Client: I have a nanobody design against the tail terminator of an unclassified Caudoviricetes phage.

Target: MIEGFFRERLEVAFPQLKWSENNYVEQDHTGTIYKEAGGTPDIYETGLQFPYYMVFIRSSDFDLAQRAAEGSVEIFHRMKEEEYTNYNGDTYEIIFIEATADATRIGRDESLMEWSSNFKVTLRRKNT

Starting design: QVQLVESGGGLVQAGGSLRLACIASGRTDSIYIMAWFRQAPGKEREFVAAIDWSGDTMYYGESVKGRFTISRDNAKNTVYLQMNRLKPEDTAVYFCAAGTGRFMFGLFRGDADFWGQGTQVTVSS

Co-folded model of the target and the binder:
Amino acid sequence: MIEGFFRERLEVAFPQLKWSENNYVEQDHTGTIYKEAGGTPDIYETGLQFPYYMVFIRSSDFDLAQRAAEGSVEIFHRMKEEEYTNYNGDTYEIIFIEATADATRIGRDESLMEWSSNFKVTLRRKNT
Amino acid sequence: QVQLVESGGGLVQAGGSLRLACIASGRTDSIYIMAWFRQAPGKEREFVAAIDWSGDTMYYGESVKGRFTISRDNAKNTVYLQMNRLKPEDTAVYFCAAGTGRFMFGLFRGDADFWGQGTQVTVSS
Repeated sequence: MIEGFFRERLEVAFPQLKWSENNYVEQDHTGTIYKEAGGTPDIYETGLQFPYYMVFIRSSDFDLAQRAAEGSVEIFHRMKEEEYTNYNGDTYEIIFIEATADATRIGRDESLMEWSSNFKVTLRRKNT
Repeated sequence: QVQLVESGGGLVQAGGSLRLACIASGRTDSIYIMAWFRQAPGKEREFVAAIDWSGDTMYYGESVKGRFTISRDNAKNTVYLQMNRLKPEDTAVYFCAAGTGRFMFGLFRGDADFWGQGTQVTVSS
């Protein structure tokens, strides 16, 4: 869907992290964009969808982990009226992005700090 | 209230292929995600792959990415794991799992609501 929209911008903002999409990655200095499960297929006449995304950060640089999670909220919260075409050629109108909470420390896995930021996106698929 | 039944395990030579199936039955209307895990002797259970209810989003563990493919038959409450380029390291009991929550990181760590009994996959060299 629009995982790449998040990843592309976060790669620029936080090049110290190795970014991926929807893969379970356990390495140090990584960020991953997850589409949360249970997103509803478009069953409404408006074509609107409300997918949820998580930006997950794992790093032994504790300050970097926090900065990347908080920074992703600053970048994406209240972003409006963007267009994104994914690798498959599907085009989406991104109407609004909202953080569903402040950046959150999830926990600690040995020497690695884990942080997340969570977003609700309002979008419409535009393929014609 | 949800039953998961795996099939398709067996013995195969290295480089070969197998296809596992998992059929969900019972109160399946609350399931958001279906997944495969595996456990080799003496090792912790490991996330293999998952697919969300819509079939649009697939998730993979690093060790299987590019070799395994998860898919869903929308009509049959059935999830498949196509395993190609099998290695002796893939030898394990493979478990089907289902989640009613949307939190993917919890699922990757084995936080699933329903589990199958498992099917043995053995890869010989």

Numbering each chain sequentially, how does the nanobody sit?

Consultant: All the structures and effects I describe come from a predictive model, and real binding could differ. The binder's CDR3 lays F103, M104, F105 and F108 against target M54, E36, F56, Y24 and Y34, while its R109 forms salt bridges with target D109 and E114. In CDR2, D52 pairs with target K35, and Y59 hydrogen-bonds to that residue's backbone. I33 in CDR1 rests on target A37, and framework F47 and Y60 meet target Y24.

Client: The first round tries T57->G in CDR2. What happens?

Consultant: Predicted binding is reduced. T57 only grazes target E3, N22 and K35, yet the glycine variant has no reliable placement. Added loop flexibility may be the cost. The starting sequence remains the working design.

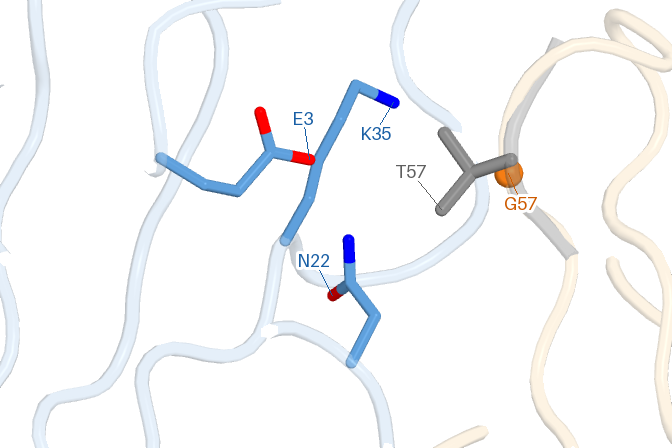
T57->G overlaid on the earlier pose near target E3, N22 and K35, with the old side chain gray, the new orange and target residues blue. Here and below, any dashes link polar atoms that lie close in one sampled model; a bond that most other predictions lack is treated as absent in the text.

Client: What about F103->A with F108->Y, both in CDR3?

Consultant: The pair is predicted to be deleterious and is dropped. F103 lies against target M54, and F108 against Y24 and Y34. One change removes a ring and the other adds a hydroxyl, but the pose becomes uncertain and I cannot separate their effects.

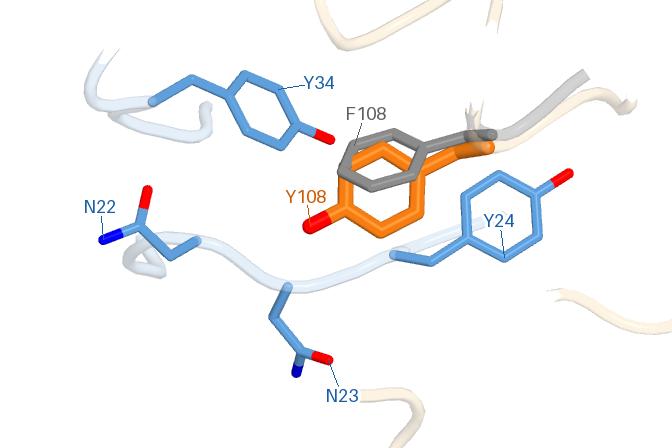
F108->Y beside target N22, N23, Y24 and Y34.

Client: And F108->Y with R109->F?

Consultant: Predicted affinity falls, so neither is kept. Phenylalanine cannot reproduce the arginine's salt bridges or its hydrogen bond to target Y24, although it removes a positive charge near target R58. No dependable pose emerges, and either change could be responsible.

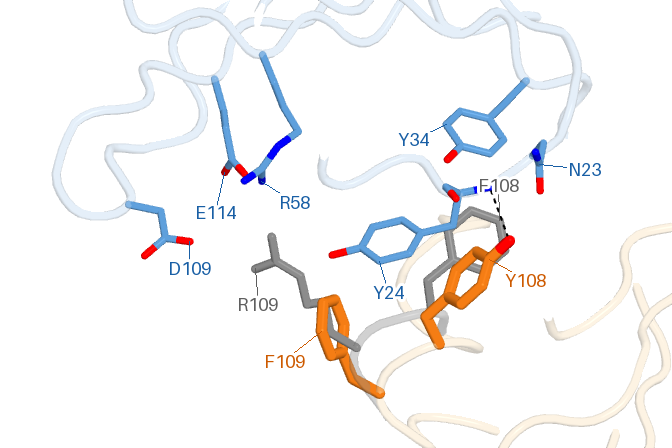
R109->F and F108->Y with target Y24, Y34, R58, D109 and E114.

Client: How does Y32->I in CDR1 fare alongside M104->L in CDR3?

Consultant: Predicted binding is improved. I32 settles against target A37, which the tyrosine only brushes. L104 trades methionine's contacts with target E36 and A37, including a backbone hydrogen bond, for packing on Y34. Both offer nonpolar surface to nonpolar partners, though this round cannot divide the credit. Both enter the working design.

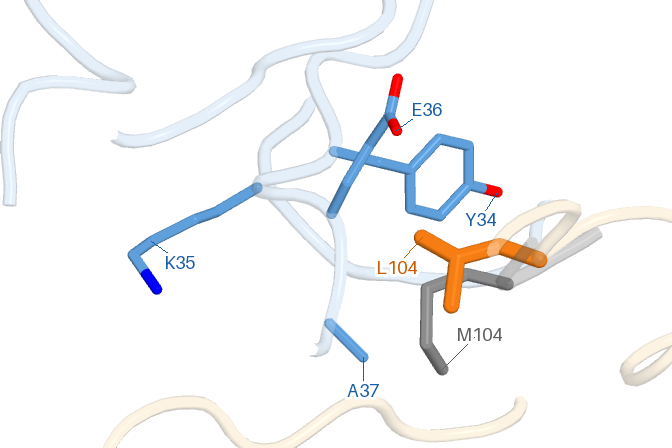
M104->L near target Y34, K35, E36 and A37.

Client: What does I33->Y do in CDR1?

Consultant: Predicted affinity increases, and the change is carried forward. Tyrosine keeps isoleucine's packing on target A37 and adds a hydrogen bond to its backbone, while binder D52 loses contact with A37. An exposed backbone offers polar partners even where the side chain is just a methyl group.

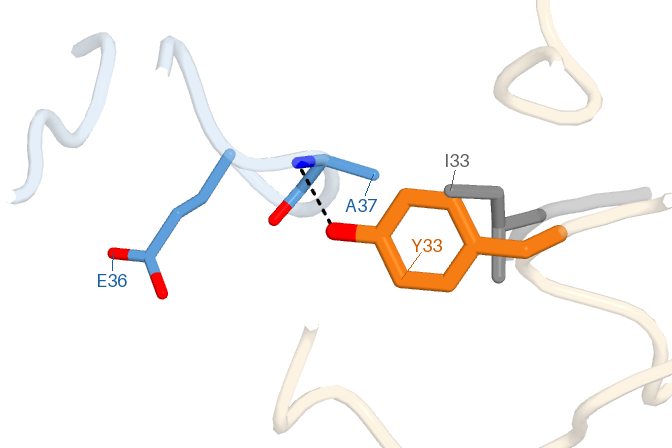
I33->Y beside target E36 and A37.

Client: Suppose CDR2 takes Y59->F.

Consultant: That is computed to be strongly unfavorable, so Y59 stays. It lies against target N22 and Y34 and hydrogen-bonds to the K35 backbone. Phenylalanine lacks only the hydroxyl, yet the model cannot place the variant with confidence, suggesting that this bond anchors the interface.

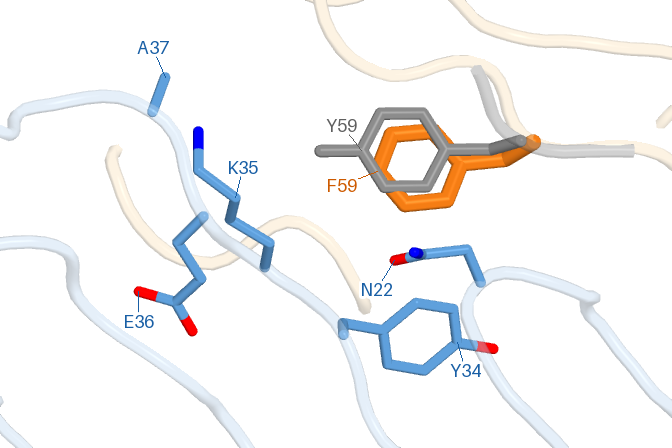
Y59->F with target N22, Y34 and K35.

Client: What comes of Y33->V?

Consultant: Predicted binding is essentially unchanged, and the working design keeps Y33. Valine makes no lasting target contact, but binder I32 and D52 now pack on target A37. These neighbors may compensate, so the tyrosine's hydrogen bond appears dispensable.

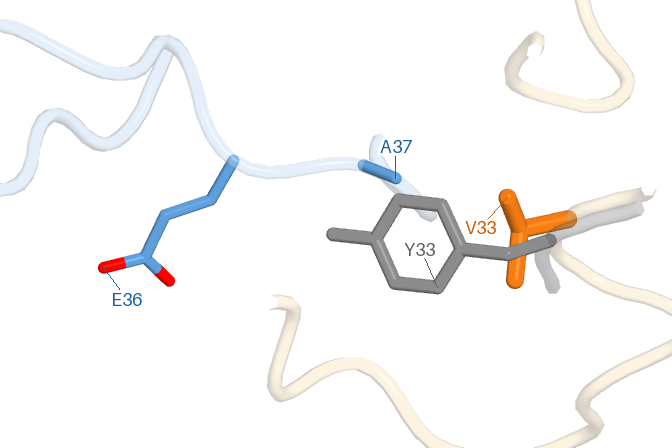
Y33->V near target E36 and A37.

Client: And T57->I?

Consultant: Predicted affinity decreases, so T57 stays. Isoleucine packs on target K35, which threonine hardly reaches, and binder D52 gains contact with A37. Those additions do not explain the loss. Since glycine also fares worse, threonine's small, polar side chain may suit this spot.

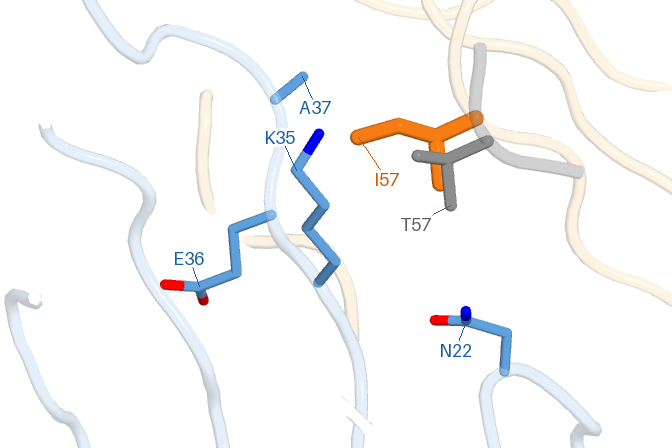
T57->I with target N22, K35, E36 and A37.

Client: What does F108->Y do alone?

Consultant: Predicted binding is sharply reduced, and the change is discarded. Phenylalanine nestles against target Y24 and Y34, whereas tyrosine leaves the pose unresolved. Its hydroxyl may crowd the site or be buried without a partner. This could also contribute to both earlier paired losses.

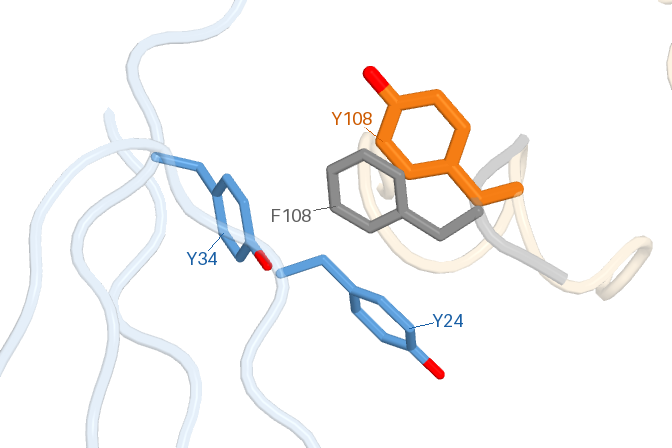
F108->Y beside target Y24 and Y34.

Client: What if L104->M restores the original residue?

Consultant: The reversal is predicted to be deleterious, so L104 is retained. Methionine keeps leucine's contact with target Y34 and also reaches E36 and M54, while binder R109 is no longer close to target R58. That hardly explains a loss; perhaps the less flexible leucine pays less to be held in place. It does show that leucine helps in this background.

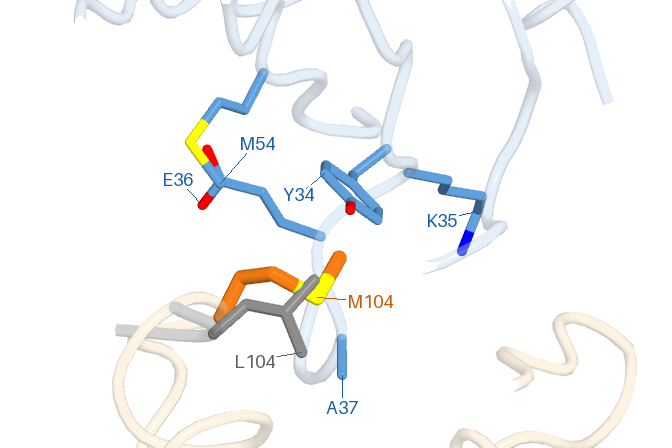
L104->M with target Y34, E36 and M54.

Client: How about F105->S in CDR3?

Consultant: Predicted affinity falls steeply, and serine is not adopted. F105 now rests on target Y24 and F56. A small polar residue probably leaves that aromatic surface uncovered, and no convincing pose is found.

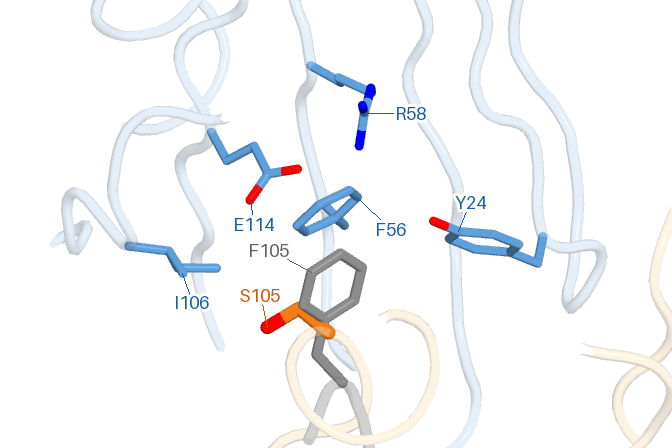
F105->S near target Y24, F56, R58, I106 and E114.

Client: And F105->I?

Consultant: Predicted affinity rises substantially, and I105 joins the working design. Isoleucine gives up target Y24, keeps F56 and gains Y34 and M54. Binder F103 also picks up target I106, and binder D52 picks up A37. Taken with serine, this suggests that the site needs hydrophobic bulk, with a branched chain fitting better than a flat ring.

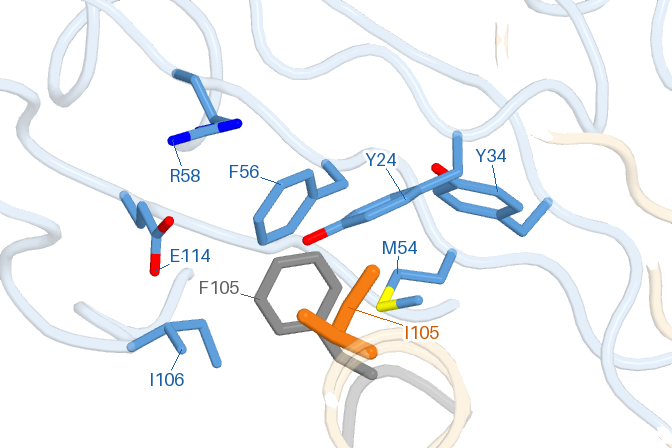
F105->I with target Y24, Y34, M54, F56 and I106.

Client: What happens with Y59->R plus F103->G?

Consultant: Together they are computed to be highly unfavorable, and both are dropped. The binder loses the tyrosine that bonds to the target K35 backbone and the ring that covers target I106, and its placement becomes doubtful. The earlier result at position 59 makes that change a suspect, but F103 may matter too.

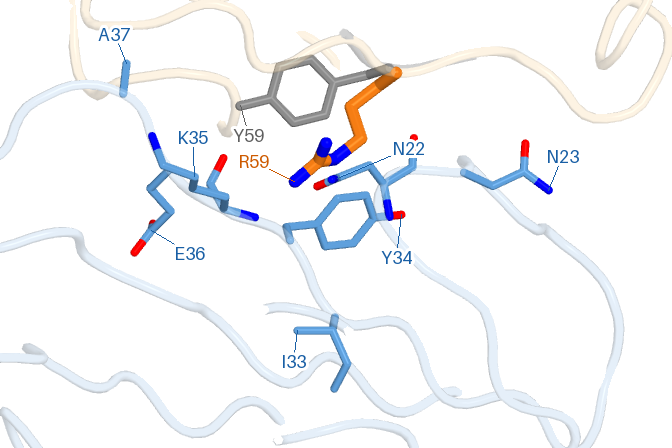
Y59->R overlaid on the earlier pose near target N22, Y34 and K35.

Client: And Y33->F with F108->Y?

Consultant: Predicted binding is greatly reduced, so the working design stands. F33 lacks the hydroxyl for bonding to target A37, Y108 adds one beside target Y24 and Y34, and no trustworthy pose results. Since F108->Y is costly alone, this says little about F33.

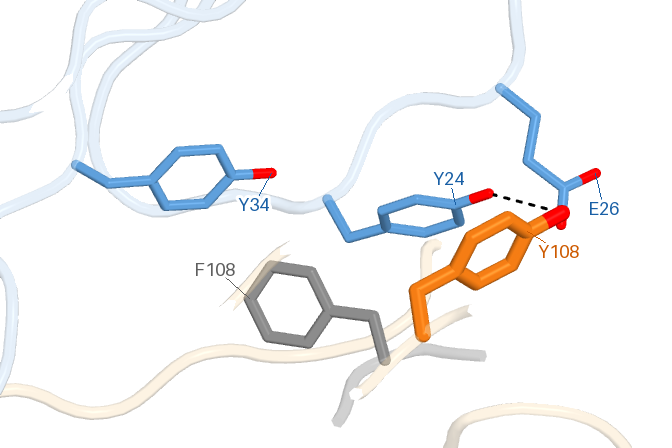
F108->Y near target Y24, E26 and Y34.

Client: What about F108->H?

Consultant: Predicted affinity decreases markedly, and F108 stays. Histidine offers target Y24 and Y34 a smaller, more polar ring, and the binding geometry is left uncertain. With tyrosine also unfavorable, I infer that this site prefers a wholly nonpolar ring.

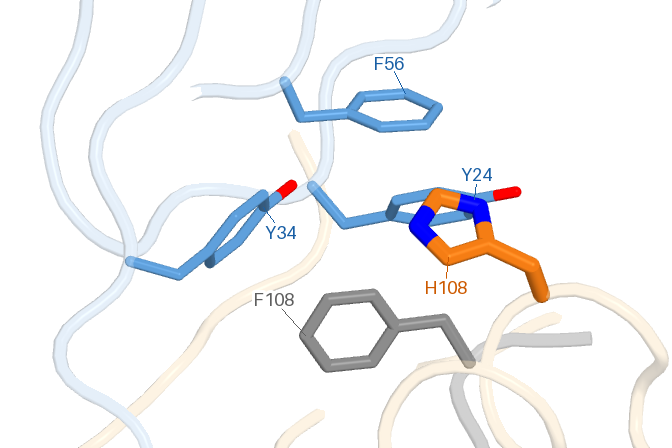
F108->H overlaid on the earlier pose beside target Y24, Y34 and F56.

Client: Which design is best overall?

Consultant: The one carrying Y32->I, I33->Y, M104->L and F105->I. Its predicted binding is greatly improved over the start, and its interface is modelled with confidence.

Final design: QVQLVESGGGLVQAGGSLRLACIASGRTDSIIYMAWFRQAPGKEREFVAAIDWSGDTMYYGESVKGRFTISRDNAKNTVYLQMNRLKPEDTAVYFCAAGTGRFLIGLFRGDADFWGQGTQVTVSS

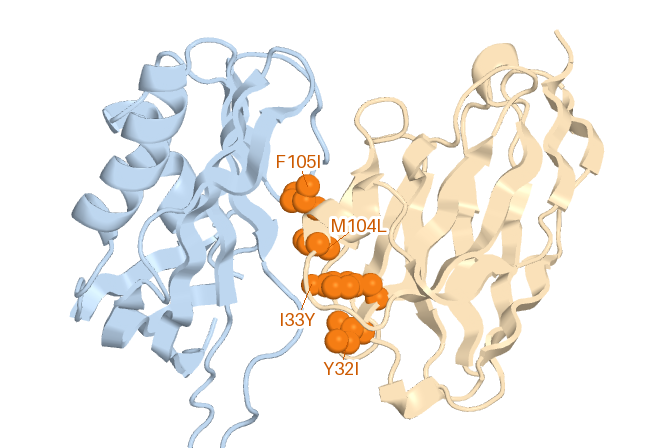
The final complex, with the target pale blue, the binder pale orange and the side chains that differ from the start as orange spheres.

Client: So what does this target want from a binder?

Consultant: The predictions favor nonpolar CDR3 side chains over target Y24, Y34, M54 and F56: leucine at 104, isoleucine at 105 and phenylalanine at 108. They also favor tyrosine at 59, bonding to the target K35 backbone, and threonine at 57. Position 33, beside target A37, accepts tyrosine or valine. Binder F103 on target I106 and binder R109 paired with target E114 complete the CDR3 contacts, though neither is tested alone.

The predictions argue against polar rings at 108, a small polar residue at 105 and removing the hydroxyl at 59. They also caution against judging a change by added contacts, since I57 and M104 both gain some while predicted affinity falls.